# Reshaping a Nanobody Interface with PhoB

## The starting complex

The starting design was a 123-residue nanobody (VHH) set against the bacterial phosphate regulon transcriptional regulatory protein PhoB. All complexes described here were modeled, and their binding outcomes were computed rather than measured.

Target sequence: MIVWGDLMINLGNYEVSIRGESIDLTLKEYELLKYLAMHRSRVFTRDDLLTAVWGYNYFGGPRTVDVHVRRLRMKIERHGVKIITTVRGVGYKFGE

Starting binder: QVKLEESGGGSVQAGGSLRLSCAASGHIGSLYNMGWFRQVPGKEREGVARISSIDGGTWYADSVRDRFTISQDNAKNTVYLQMNSLKLEDTAIYYCTLEDLDRGPHESDEPVWGQGTQVTVSS

The predicted pose of the binder on its target:
């Protein structure tokens, strides 16, 4: 279980909630959020995240990561919880 | 449930061209990968070409690079495989596949497969 303000991420059952309200994530959105949250304070490049979440042989480009980050922000940050920070020129990290 | 309908297979002389089509229908997310595998009877399936709905990125097997082109019409959830300069060794059953990147965590992660379409290249 990861707790970040009002956000709760269940590491065992793929459930994510804010103040008890379930947030529907796709599998890859969940896996990306989980990976970032498990490695708080680390900044990951898009290529790092692509490999960690989509796999070593994934043929898509780093824009795949950007699309999923945007979707996560749309689904979660509208509830007042900052979950992902863009580090310009580098990539993404969890939190503020 | 997603269904794939392949078309465009057939017989052609070596050096010729064919264009395969695969239309996906049913409950499809907005993010997916589609592609083509092929199988010669008695051998394992091998990947041929893949395309991402996210950024249009493509992948090709070395054996078909520069001869085959995959493309997509996302408005129709359809992918195409243009096969040029066909060789005898391209003879196989070609299967369309779809990997739904919008599936939920409790849904199957297995790709959807089409029924296959025969491509036969003769001398």

Residues are numbered sequentially along each chain, not by an antibody scheme. The binder's CDR1 lay against a target helix at Val67 and Arg71. CDR2 reached target Gly61, Arg63 and Thr64, while binder Asn33, Arg50, Ser52 and Trp59 gathered around Phe59 in a target loop. CDR3 met target Tyr14, Thr26 and Leu27 and formed a salt bridge with Arg71.

Each variant was made from, and compared with, the best design so far, called the parent. All replacements were in the binder.

## The three CDR loops

Per the model, Arg50→Trp + Pro105→Trp probably lowered affinity for the target. In the parent, Arg50 rested on target Phe59, and Pro105 fitted against target Tyr14, Thr26 and Leu27. The variant could not be placed reliably. Either bulky indole may have crowded its site, but their effects could not be separated.

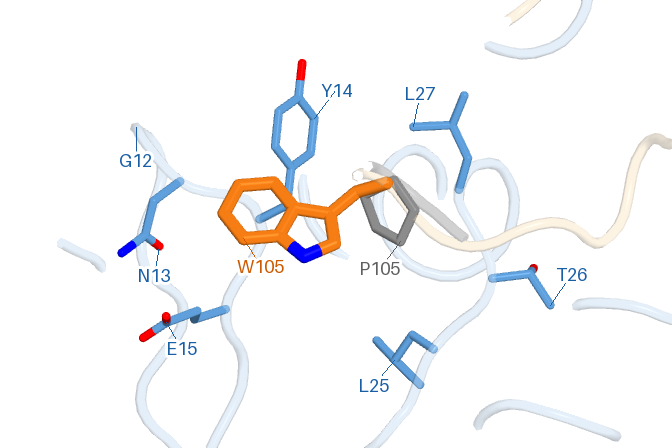
Pro105→Trp overlaid on the parent's pose near target Tyr14, Thr26 and Leu27, with the old side chain gray, the new one orange and target residues blue. In every panel, a dashed line is a polar contact in that particular model; a bond that most other predictions lack is treated as absent in the text.

Asp55→Gln was a predicted loss for binding. This CDR2 aspartate had hydrogen-bonded to the backbone of target Gly61 and lain against Arg63. The variant had no dependable binding geometry, perhaps because neutral glutamine gave up a useful negative charge beside the arginine.

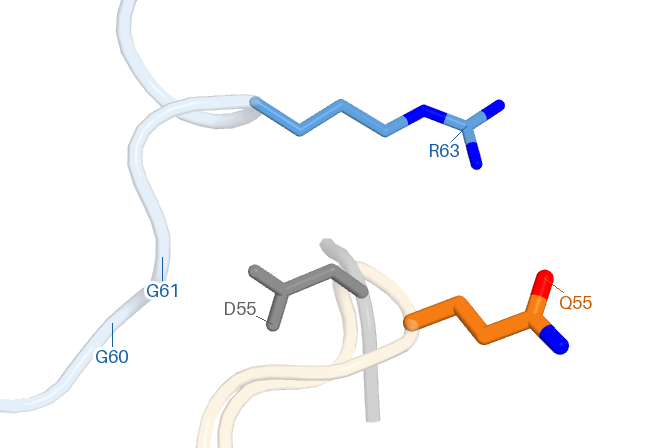
Asp55→Gln beside target Gly60, Gly61 and Arg63.

For modeled binding, Trp59→Ala + Arg103→Lys was harmful. Trp59 in CDR2 had leaned on target Phe59, and Arg103 in CDR3 had made a main-chain hydrogen bond with target Leu27. The variant's placement was uncertain. Removing the large aromatic surface may have cost more than this parent could spare, although the lysine could also have contributed.

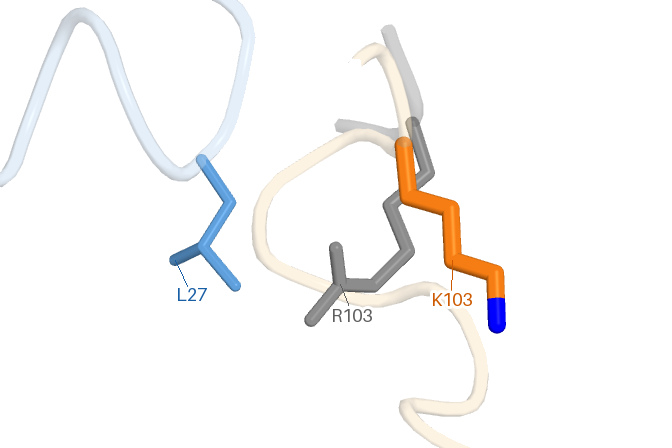
Arg103→Lys beside target Leu27.

Arg50→Gln probably reduced affinity, according to the model, and left no well-defined complex. Arginine can lay its long chain and flat guanidinium group against an aromatic ring, and the shorter glutamine may have covered target Phe59 less well.

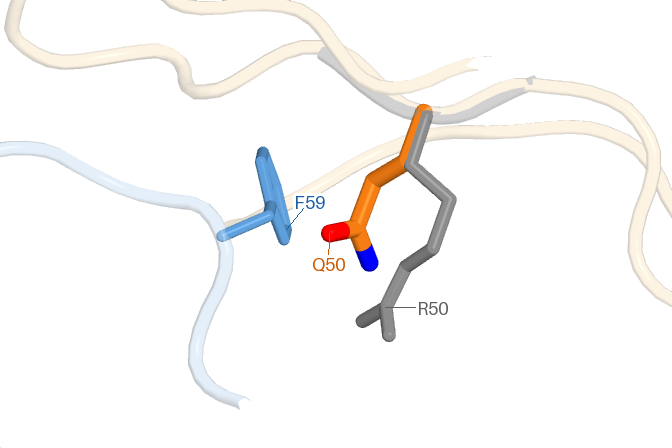
Arg50→Gln overlaid on the parent's pose near target Phe59.

Leu31→Phe + Arg103→Val + Glu110→Asp was a computed loss for binding. Leu31 in CDR1 had nestled against target Val67 and Arg71, whereas Glu110 in CDR3 had no consistent partner. A larger ring against the helix, or a branched valine at the main-chain link to target Leu27, might have disturbed the fit. With no trustworthy structure, no single replacement could be blamed.

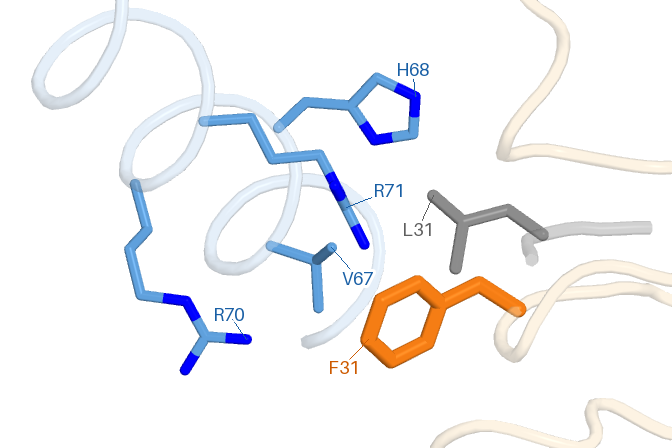
Leu31→Phe among target Val67, His68, Arg70 and Arg71.

For predicted binding, Ser52→Val was detrimental. The small CDR2 serine had touched target Phe59, and the valine variant did not settle convincingly on the target. A hydrophobic group might seem suited to a phenyl ring, but the branched side chain may have needed more room than was available.

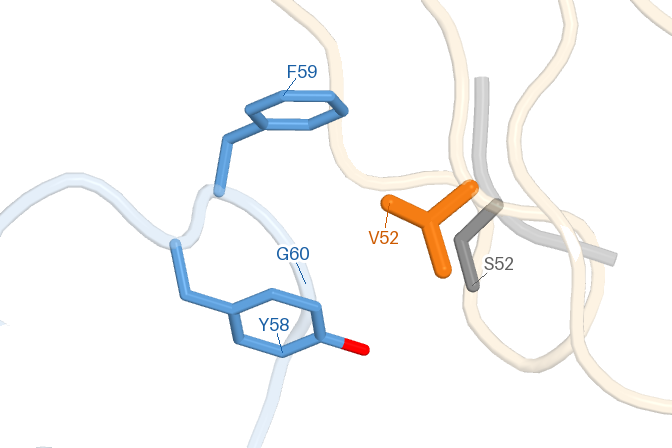
Ser52→Val near target Tyr58, Phe59 and Gly60.

The model indicated that Arg103→Pro probably weakened binding, and it gave no reliable arrangement for the pair. Proline lacks an amide hydrogen and restricts the backbone, either of which could have upset the main-chain pairing with target Leu27.

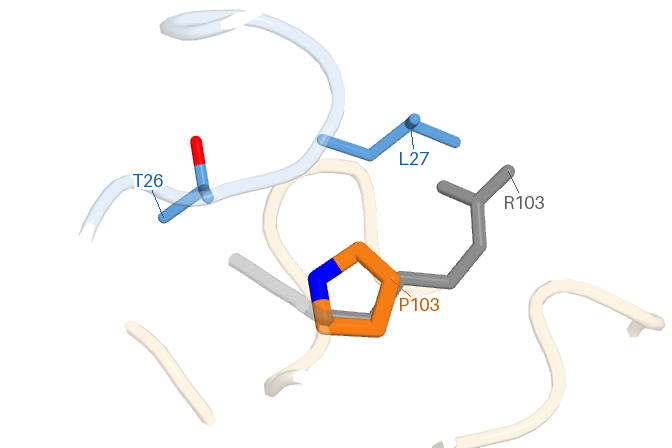
Arg103→Pro overlaid on the parent's pose near target Thr26 and Leu27.

## The target's aromatic loop and the Leu27 contact

Asn33→Thr + Arg50→Ser + Glu99→Tyr was a large predicted gain for binding, and this variant became the parent. Position 33 in CDR1 shifted from target Phe59 to Tyr58. Ser50 hydrogen-bonded to the backbone of Phe59, where arginine had only packed against that residue. In CDR3, Glu99 had lacked a steady partner, but Tyr99 lay against target Tyr58.

The change spread further. Binder Leu101 also reached target Tyr58, and binder Asp109 gained contact with Leu27 and a salt bridge with Lys28. Binder Ser52 left Phe59, and Asp55 lost its bond to Gly61. The new packing around Tyr58 plausibly outweighed these losses, though the credit belonged to the replacements as a set.

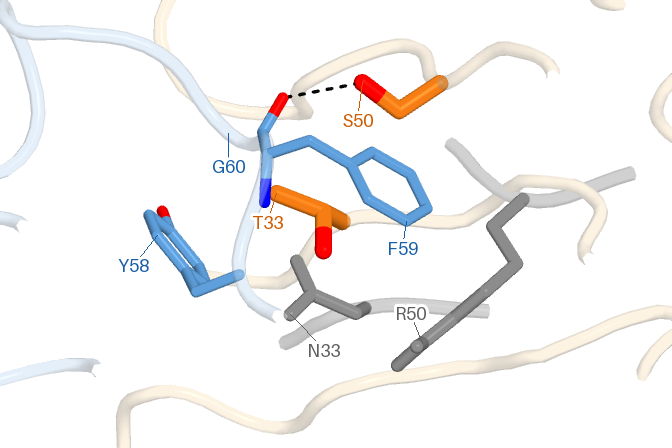
Asn33→Thr + Arg50→Ser beside target Tyr58, Phe59 and Gly60.

For computed binding, Tyr99→Glu + Arg103→Val was severely harmful. It removed the ring that lay on target Tyr58 and altered the residue paired with target Leu27. No clear binding mode emerged, and either replacement could have been responsible.

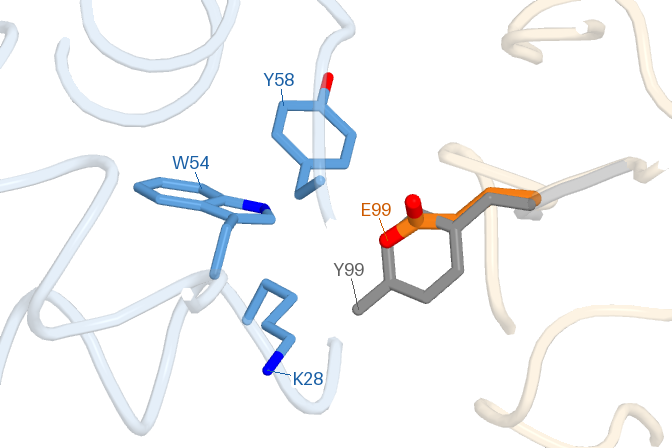
Tyr99→Glu overlaid on the parent's pose near target Lys28, Trp54 and Tyr58.

Per the model, Thr33→Asp + Tyr99→Glu probably lowered affinity sharply. Both original side chains had pressed against target Tyr58, and the variant's position was unresolved. Carboxylates are costly to remove from water, so they were likely poor partners for this aromatic patch.

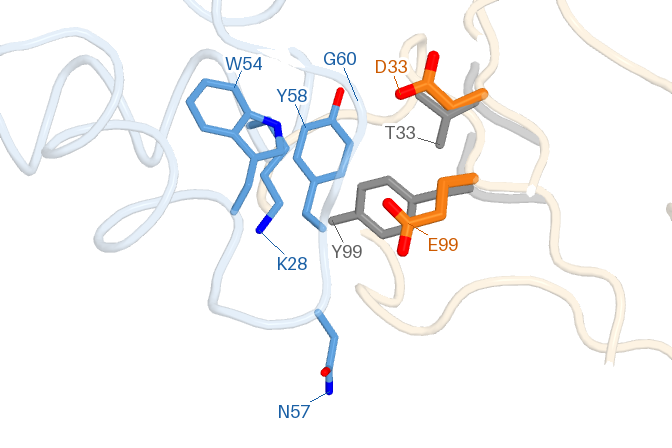
Thr33→Asp + Tyr99→Glu overlaid on the parent's pose near target Trp54, Asn57 and Tyr58.

Arg103→Ser was a large predicted loss for binding and yielded no credible complex. Serine could in principle keep the main-chain bond to target Leu27, so that contact alone did not explain the result. A long or positively charged side chain may have helped hold this part of CDR3 in place.

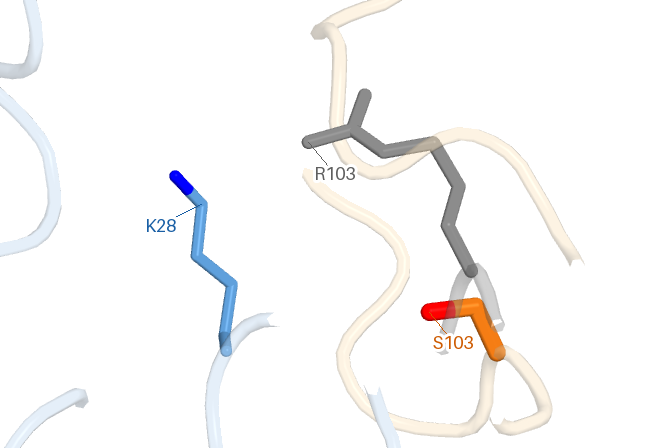
Arg103→Ser near target Lys28.

For modeled binding, Tyr99→Asp was very damaging, and the variant could not be positioned with confidence. This single replacement showed how much the parent depended on position 99, presumably because a short, charged side chain could not match the ring's packing on target Tyr58.

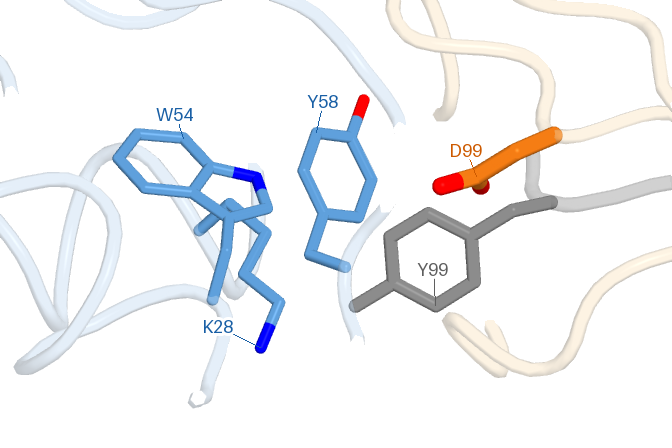
Tyr99→Asp near target Lys28, Trp54 and Tyr58.

Per the model, Trp59→Ala + Arg103→Lys probably boosted affinity in this background, and both replacements were carried forward. Ala59 still touched target Phe59 and now also met Gly60. Lys103 kept the main-chain bond to target Leu27 and added packing against it. Binder Thr33 gained a hydrogen bond to Tyr58, framework Phe37 reached the same residue, and Tyr99 met Lys28, while binder Ile54 left target Arg63, Thr64 and Val67.

The same pair had been unfavorable in the starting design. Once target Tyr58 was engaged, the binder may no longer have needed the tryptophan, and alanine may have let the loop sit closer.

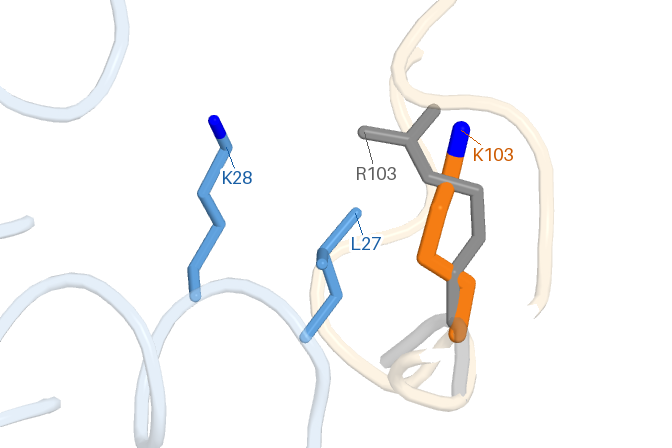
Arg103→Lys beside target Leu27 and Lys28.

## CDR3 along the target helices

Asp102→Leu was a predicted gain for binding and gave the next parent. The aspartate's salt bridge with target Arg71 was exchanged for leucine packing against Thr26 and Arg71. Binder Tyr99 moved from Lys28 to Trp54, Leu101 gave up Thr64 and gained a backbone hydrogen bond to His68, Ile54 regained Val67, and Leu31 left Arg71. Salt bridges compete with water, and covering the nonpolar parts of threonine and arginine was apparently worth more here.

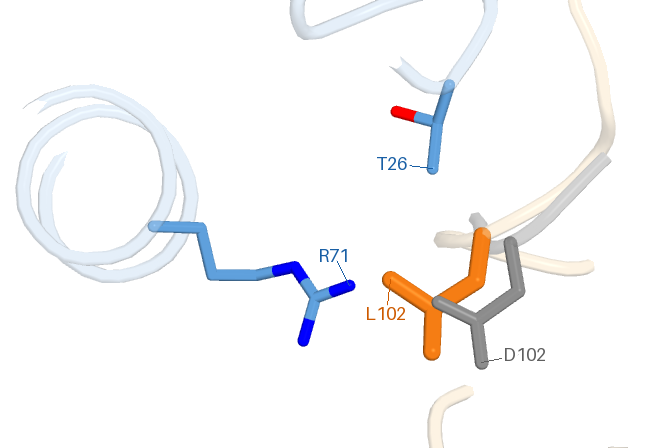
Asp102→Leu beside target Thr26 and Arg71.

For computed binding, Lys103→Arg was harmful. Both residues made the main-chain bond to target Leu27 and packed against it, so the contacts did not account for the difference. The reversal nevertheless isolated a preference for lysine in this parent.

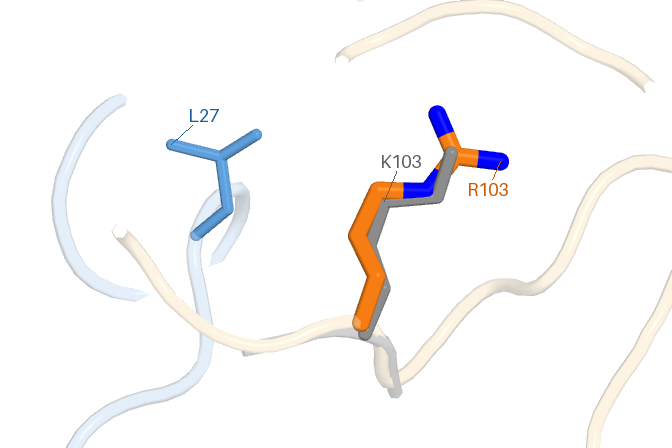
Lys103→Arg beside target Leu27.

The model indicated that Tyr99→Glu probably lowered affinity greatly. Glutamate still touched target Tyr58 but lost Trp54. Binder Phe37 also parted from Tyr58 and Leu101 stopped packing on His68, while Asp55 picked up contact with Arg63. The tyrosine therefore seemed to support a whole cluster of contacts that an acidic side chain could not maintain.

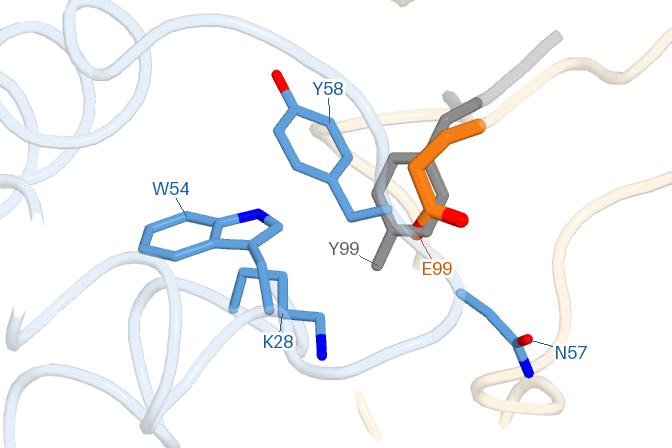
Tyr99→Glu among target Lys28, Trp54, Asn57 and Tyr58.

## The assembled interface

The best design was the Asp102→Leu variant, which carried Asn33→Thr + Arg50→Ser + Trp59→Ala + Glu99→Tyr + Asp102→Leu + Arg103→Lys. Its modeled interface was well defined, and its predicted binding was far better than that of the starting design.

Final binder: QVKLEESGGGSVQAGGSLRLSCAASGHIGSLYTMGWFRQVPGKEREGVASISSIDGGTAYADSVRDRFTISQDNAKNTVYLQMNSLKLEDTAIYYCTLYDLLKGPHESDEPVWGQGTQVTVSS

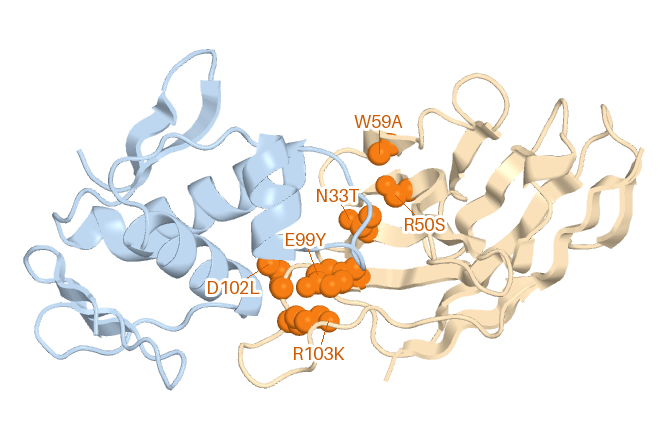
The whole final complex, with the target pale blue, the binder pale orange and side chains that differ from the start as orange spheres.

The predictions favored a binder that enclosed target Tyr58. The clearest requirement was at binder position 99, where an aromatic tyrosine spanned target Trp54 and Tyr58, joined at Tyr58 by Thr33, Phe37 and Leu101. Small Ser50 and Ala59 accommodated target Phe59, although each was favored only in combination with other replacements.

Further along CDR3, the predictions favored nonpolar leucine at 102 against target Thr26 and Arg71, and lysine at 103, with its backbone paired to target Leu27. Binder Pro105 and His106 covered target Tyr14. Acidic binder residues found basic partners, Asp55 with target Arg63 and Asp109 with Lys28, although Asp109 also lay near the like-charged target Glu31.

The main things to avoid, by these predictions, were an acid at binder position 99 and serine or proline at 103. Glutamine at 50 or 55 and valine at 52 were also disfavored, but only the starting design was tested with them, and a replacement's computed effect could reverse once other parts of the interface had changed.